The target is a Lar family restriction alleviation protein from Ruminococcus, possibly a single domain of it.

Target sequence: MKWLDNLASIKQLHKAGKCPYCGQENTDYRLLEISSGKGYGDVWCNDCKKPFHISRIEVSETDIREKQLPPELKY

Starting nanobody (VHH), numbered sequentially along the chain: QVQLQESGGGLVQAGGSLRLSCAASGRTFILDTMGWFRQAPGKEREFVTAINIGDGSTNYADSVKGRFTISRDNAKNTAYLQMNSLKPEDTAVYYCAGSLIDADSREDEYHYWGQGTQVTVSS

In silico complex, binder last:
Amino acid sequence: MKWLDNLASIKQLHKAGKCPYCGQENTDYRLLEISSGKGYGDVWCNDCKKPFHISRIEVSETDIREKQLPPELKY
Amino acid sequence: QVQLQESGGGLVQAGGSLRLSCAASGRTFILDTMGWFRQAPGKEREFVTAINIGDGSTNYADSVKGRFTISRDNAKNTAYLQMNSLKPEDTAVYYCAGSLIDADSREDEYHYWGQGTQVTVSS
Repeated sequence: MKWLDNLASIKQLHKAGKCPYCGQENTDYRLLEISSGKGYGDVWCNDCKKPFHISRIEVSETDIREKQLPPELKY
Repeated sequence: QVQLQESGGGLVQAGGSLRLSCAASGRTFILDTMGWFRQAPGKEREFVTAINIGDGSTNYADSVKGRFTISRDNAKNTAYLQMNSLKPEDTAVYYCAGSLIDADSREDEYHYWGQGTQVTVSS
């Protein structure tokens, strides 16, 4: 999984980290709650337009980050 | 990084019991799920069981329900697989797996893998 370090960084540091494709730090993420303690999200690179969907993840209130997905992401 | 190391495998008579351990080290607090898979000779690796680290919920393959129990010691970052009423068809290499998400039985949802421990059940 190319986004493994990014997912770990989101969980540990609340930061998306380096893009695994281009290596640039121009990345972002969102995490949204579905139910108490459970959520989903996305992480992406703004330079490469490559995203990764994060399904079924444990979240706390401090983990939540609301953001609109950029329209040009290449899922 | 997370590293997983299994232990407790061995040779046991049918009807016997074994307890496997999976010690997690490194950034273990990022794991949402720990689980067990197994691979018998000539077969694809298959799901056995998993436990969610946060809420303690468990999921079992039908073939092991009622005989196997997964548990976790959060203080030790260790998952356990208690295997009772063992059958020759339980013979396999057992792999510990860890996931950054609330994974279920799909192998591709698991991101960290141990090297495996052999369990052999003689008739």

All structures and outcomes are computed rather than measured, with each effect resting on how a structure prediction model scores the interface.

The first candidate carries Y112D in the binder's CDR3, and predicted affinity decreases. An aromatic ring gives way to a short acid, but neither this candidate nor the starting design docks reliably, so contacts offer no explanation. The starting sequence remains the working design.

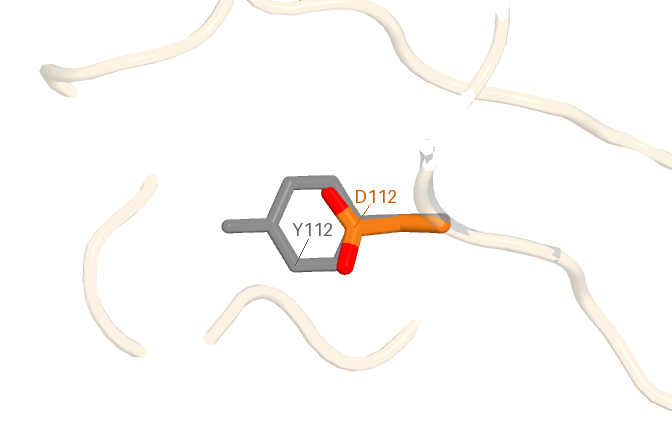
Y112D, with the old side chain in gray and the new one in orange; target residues, blue in these close-ups, are too distant to appear here. Dashes in these pictures mark polar contacts in a single prediction; the text counts only contacts that most of the models share.

With L100S, also in CDR3, computed binding goes down. Serine removes most of the hydrophobic side chain, although the binder's placement is too uncertain to identify a lost contact.

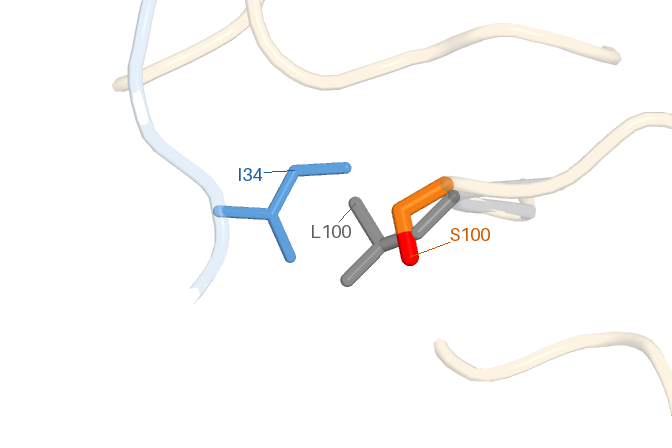
L100S, shown with target Ile34.

Pairing I30L in CDR1 with D104P in CDR3 lowers predicted affinity. One edit moves a side-chain branch, and the other removes a charge and restricts the backbone. There is no dependable pose in which to interpret either.

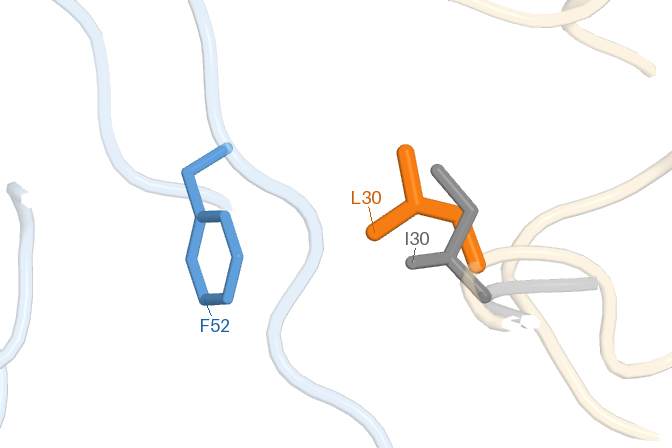
I30L, shown with target Phe52.

The candidate with N52R in CDR2 and H111M in CDR3 is inferior by the score. It adds a long cation and a flexible nonpolar side chain without settling into a defined binding mode.

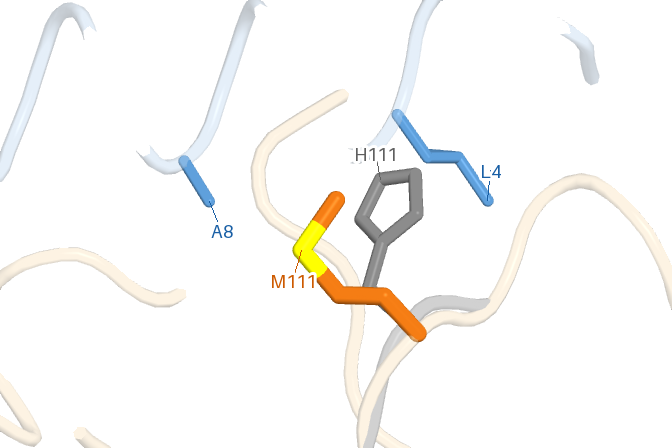
H111M, shown with target Leu4 and Ala8.

N52S together with I101F in CDR3 gives lower predicted affinity. The complex remains uncertain, and the effects of the smaller polar residue and the new ring cannot be separated.

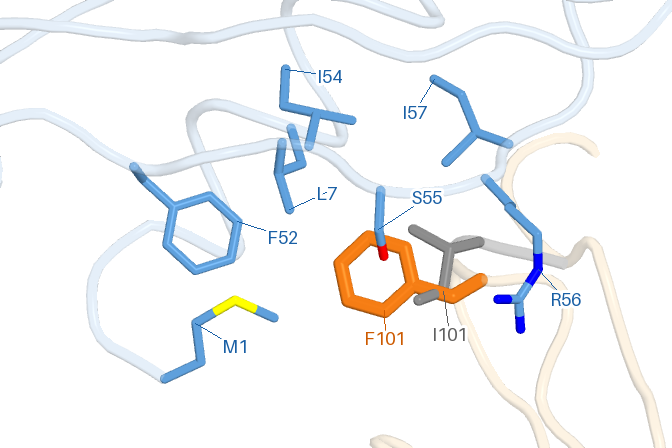
I101F, with target residues including Leu7, Phe52, Ile54 and Ile57.

For I101Q alone, predicted affinity decreases. A polar amide may suit this position less well than isoleucine, but no reliable contacts are available to support that inference.

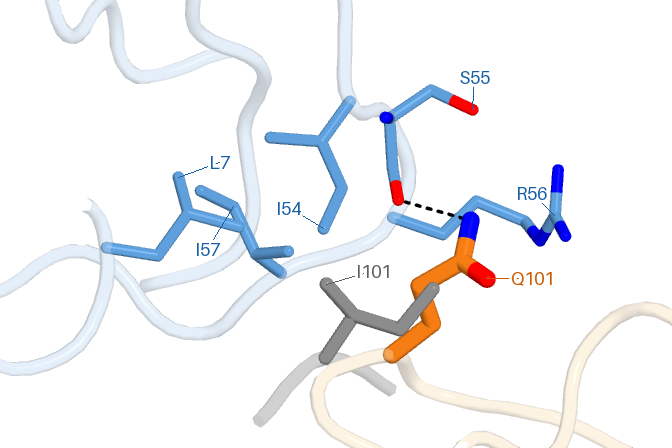
I101Q, shown with target Leu7 and Ile54 through Ile57.

The next candidate carries D102V in CDR3, and computed binding goes up sharply. The binder now adopts a well-defined pose, with Val102 resting against target Lys38, Arg56, Ile57 and Glu58 and forming a main-chain hydrogen bond with the backbone of Arg56. Although three of these target residues are charged, their side chains also offer nonpolar carbon. Valine probably fits that surface, whereas aspartate would have to shed water near the like charge of Glu58. This candidate becomes the working design.

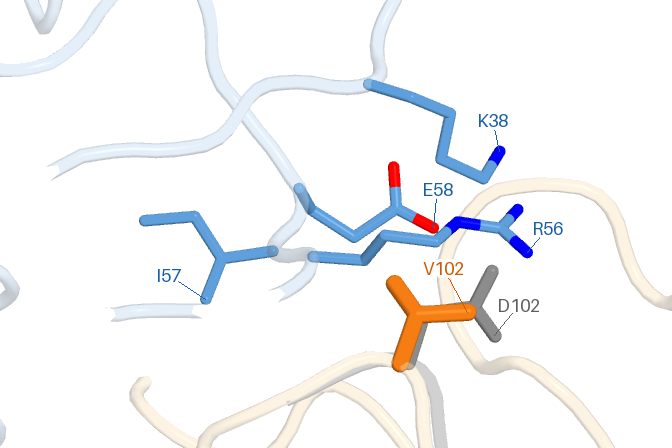
D102V, shown with target Lys38, Arg56, Ile57 and Glu58.

When L100M and H111N are added, predicted affinity is much lower. Binder Leu100 lies against Leu4, Leu7, Ala8 and Lys11 on a target helix. Methionine keeps the backbone hydrogen bond to Lys11 but no longer packs against it, and the backbone of binder Ile30 loses its own bond to that lysine. Asn111 touches target Leu4, as histidine does. A looser fit around Lys11 is a plausible cause, though neither edit is tested alone.

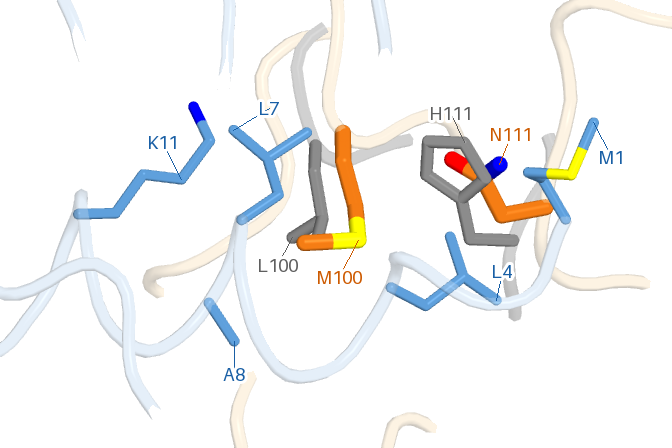
L100M and H111N, shown with target Met1, Leu4, Leu7, Ala8 and Lys11.

Combining R27H in CDR1 with D104T increases predicted affinity. His27 preserves the arginine's packing and hydrogen bond with target Gln12. Thr104 grazes target Arg56, where aspartate has no consistent contact, and binder Ile30 gains packing against Gln12. The benefit cannot be assigned to one edit, and both enter the working design.

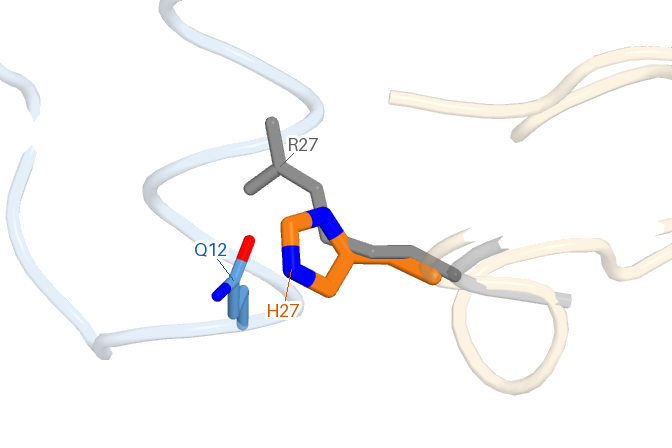
R27H, shown with target Gln12.

F29V in CDR1 leaves predicted affinity about the same. Valine gives up the ring's contact with target Gln12. Target Arg56 also loses a hydrogen bond with the binder's Val102 backbone and a salt bridge with binder Glu109, so these interactions appear dispensable here. The working design keeps Phe29.

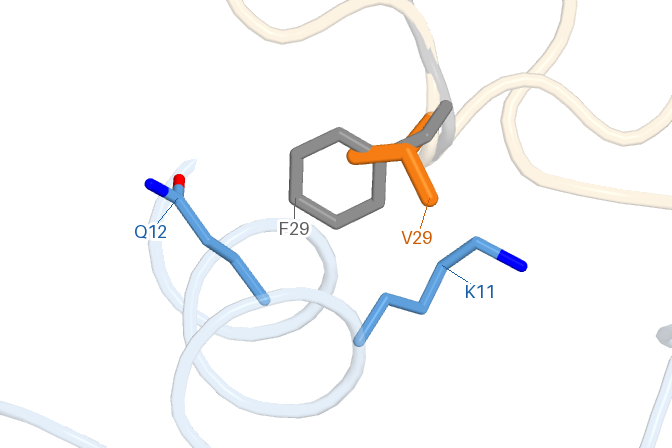
F29V, shown with target Lys11 and Gln12.

The candidate with T28A and V102L is superior by the score. Binder position 28 makes no lasting target contact with either residue. Leu102 keeps valine's four packing partners and its backbone hydrogen bonds to target Arg56. The backbone of binder Gly54 gains a hydrogen bond to target Glu58, although binder Asp32 now sits close to that like charge. Leucine may fill the site more fully, but a contribution from Ala28 cannot be excluded. Both edits are carried forward.

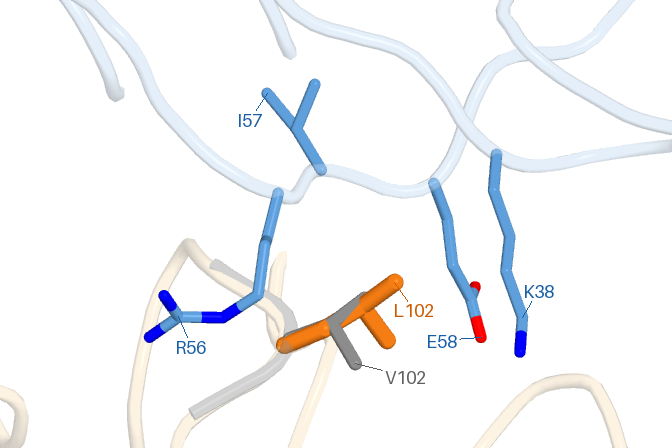
V102L, shown with target Lys38, Arg56, Ile57 and Glu58.

With I101W, computed binding goes down. Binder Ile101 only brushes target Leu7, Ser55 and Arg56, whereas tryptophan presses against Met1, Leu7, Phe52, Ile54 and Ile57. The salt bridge from binder Glu109 to Arg56 disappears, but F29V loses it too without a penalty. The contacts therefore do not explain the result well; the bulky ring may strain the loop despite its added packing.

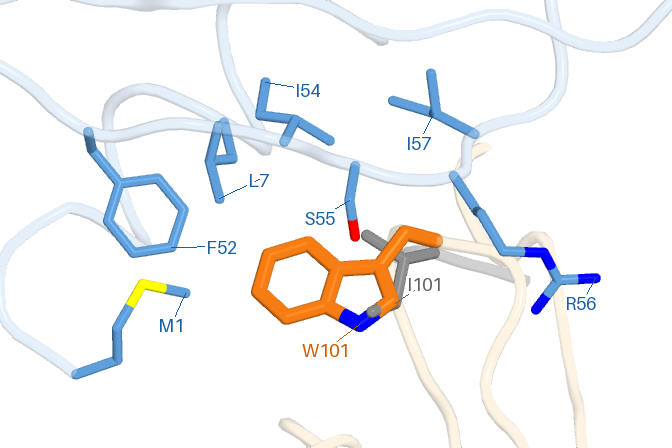
I101W, with target residues including Met1, Leu7, Phe52, Ile54 and Ile57.

L100F and I101L together decrease predicted affinity steeply. In the working design, Leu100 sits firmly on the target helix and Ile101 makes only light contact; after the edits, the binder can no longer be placed reliably. Phenylalanine may be the wrong shape for the helix face, though the altered branching at position 101 could also matter.

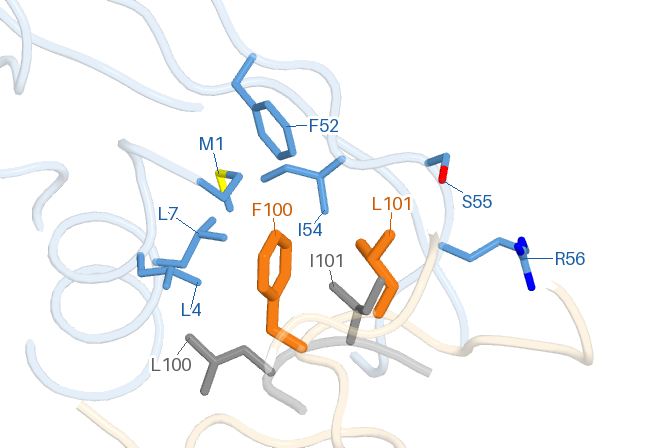
L100F and I101L, with target residues including Leu4, Leu7, Phe52 and Arg56.

For F29E with H111K, predicted affinity is far lower. Glu29 lacks the phenylalanine's contact with target Gln12. Lys111 still touches target Leu4 and adds a salt bridge to Asp5, but binder Leu100 loses its packing on Leu4. Since F29V gives up the Gln12 contact at no evident cost, the new charges or the disturbed Leu100 packing are likelier causes.

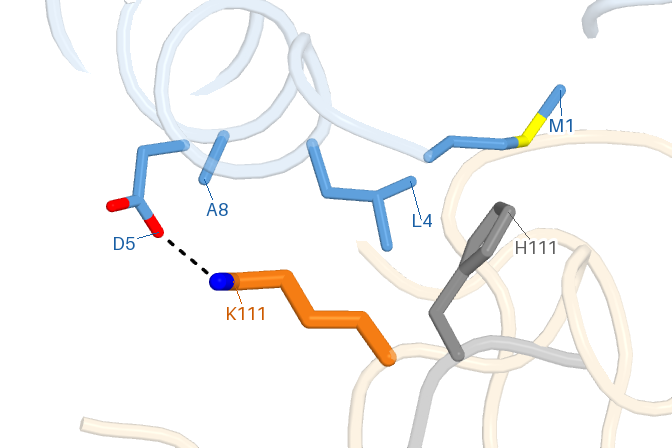
H111K, shown with target Met1, Leu4, Asp5 and Ala8.

The candidate with D32E in CDR1 and I53L in CDR2 is inferior by the score. Like Asp32, Glu32 forms a salt bridge with target Lys11 and a hydrogen bond to the backbone of Glu58, and it adds packing on Lys11 and Ile57. Leu53 loses isoleucine's faint contact with Glu58. The backbone hydrogen bonds from binder Ile30 to Lys11 and from binder Gly54 to Glu58 both vanish, suggesting that the longer acid may displace the neighboring loops.

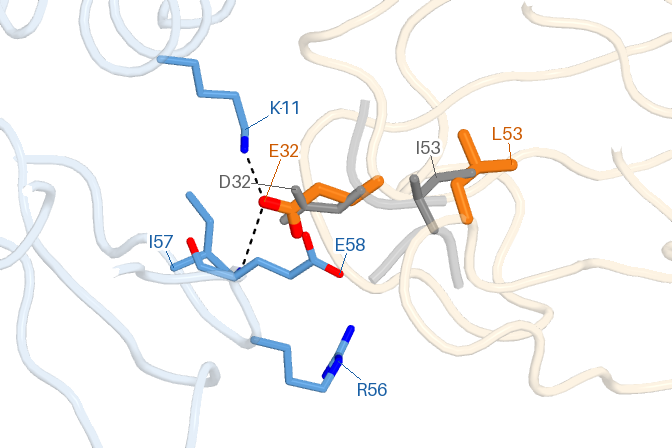
D32E and I53L, shown with target Lys11, Arg56, Ile57 and Glu58.

When D32E is paired with L102Y instead, computed binding goes down markedly. Glu32 makes the same contacts as in the previous candidate, and the same two backbone hydrogen bonds are lost, which points to the shared edit as their cause. Tyr102 keeps its bonds to target Arg56 but loses leucine's packing on Ile57. A poorly fitting ring may account for the larger drop.

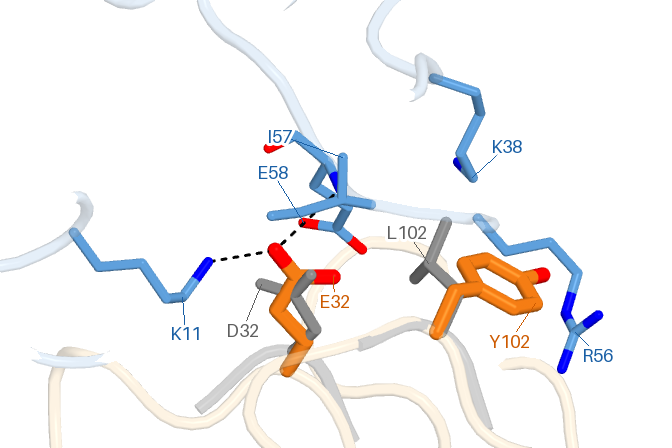
L102Y and D32E, shown with target Lys11, Lys38, Arg56, Ile57 and Glu58.

Y112N lowers predicted affinity. Binder Tyr112 lightly touches target Leu4 and Ala8, while asparagine makes no persistent contact. Taken with Y112D, this suggests that the ring helps to cover the edge of the interface or to support CDR3 in a way that small polar residues cannot.

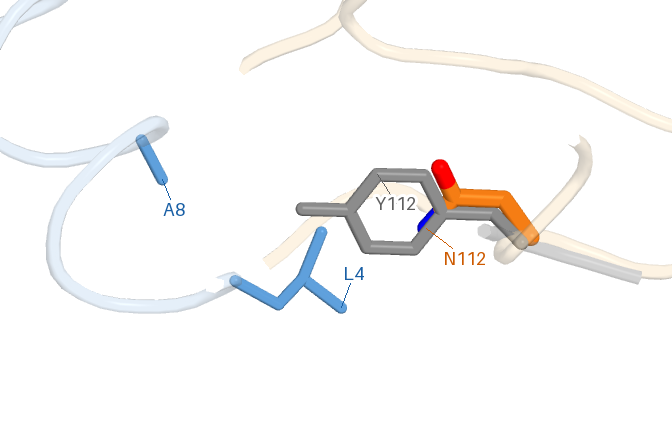
Y112N, shown with target Leu4 and Ala8.

With A103S in CDR3, predicted affinity decreases greatly. Serine loses only a glancing contact with target Arg56, too little to explain so large an effect. The hydroxyl might alter the loop's conformation next to Leu102.

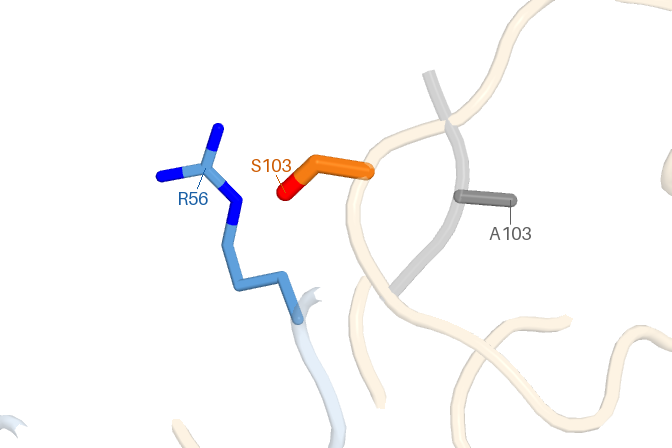
A103S, shown with target Arg56.

The best design overall is the working design reached with T28A and V102L. It differs from the start by R27H, T28A, D102L and D104T, with far higher predicted affinity and a confidently modelled interface.

Final sequence: QVQLQESGGGLVQAGGSLRLSCAASGHAFILDTMGWFRQAPGKEREFVTAINIGDGSTNYADSVKGRFTISRDNAKNTAYLQMNSLKPEDTAVYYCAGSLILATSREDEYHYWGQGTQVTVSS

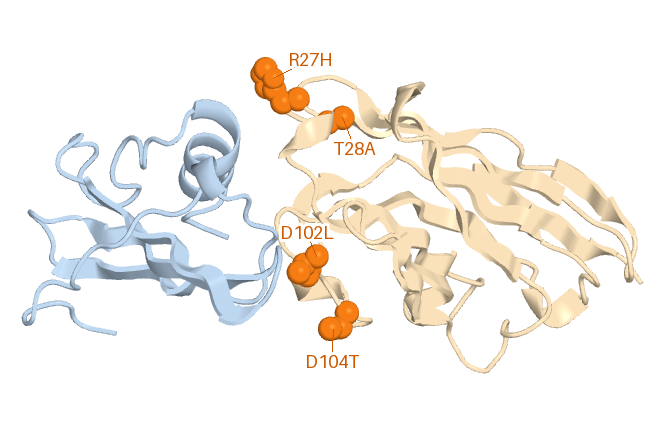
The whole final complex, with the target in pale blue, the binder in pale orange and the side chains that differ from the start as orange spheres.

The predictions favor a binder that holds two patches of this target with aliphatic CDR3 side chains. Position 102 needs a residue such as leucine or valine to pack against target Lys38 and the Arg56 to Glu58 loop, while its backbone bonds to Arg56. Position 100 favors leucine on the helix face formed by target Leu4, Leu7, Ala8 and Lys11; every candidate that replaces it fares worse, although only serine is tested alone.

Around these anchors, the predictions favor a short acid at binder position 32, linking target Lys11 with the Glu58 backbone while leaving the main-chain hydrogen bonds of binder Ile30 and Gly54 intact. Binder His27, Phe29 and Ile30 cover target Gln12, with valine tolerated at position 29, and binder His111 and Tyr112 lie by target Leu4. Binder Asp55 and Glu109 pair with target Lys38 and Arg56, respectively, though neither is edited directly.

The changes to avoid, by these predictions, are aspartate at position 102, serine at 100 or 103, tryptophan or glutamine at 101, and small polar residues at 112. Aromatic rings at 100 or 102, glutamate at 32 and replacements for His111 also look unfavorable, on the weaker evidence of paired edits. Extra packing or a new salt bridge does not ensure higher predicted affinity, particularly when it comes at the cost of the existing fit.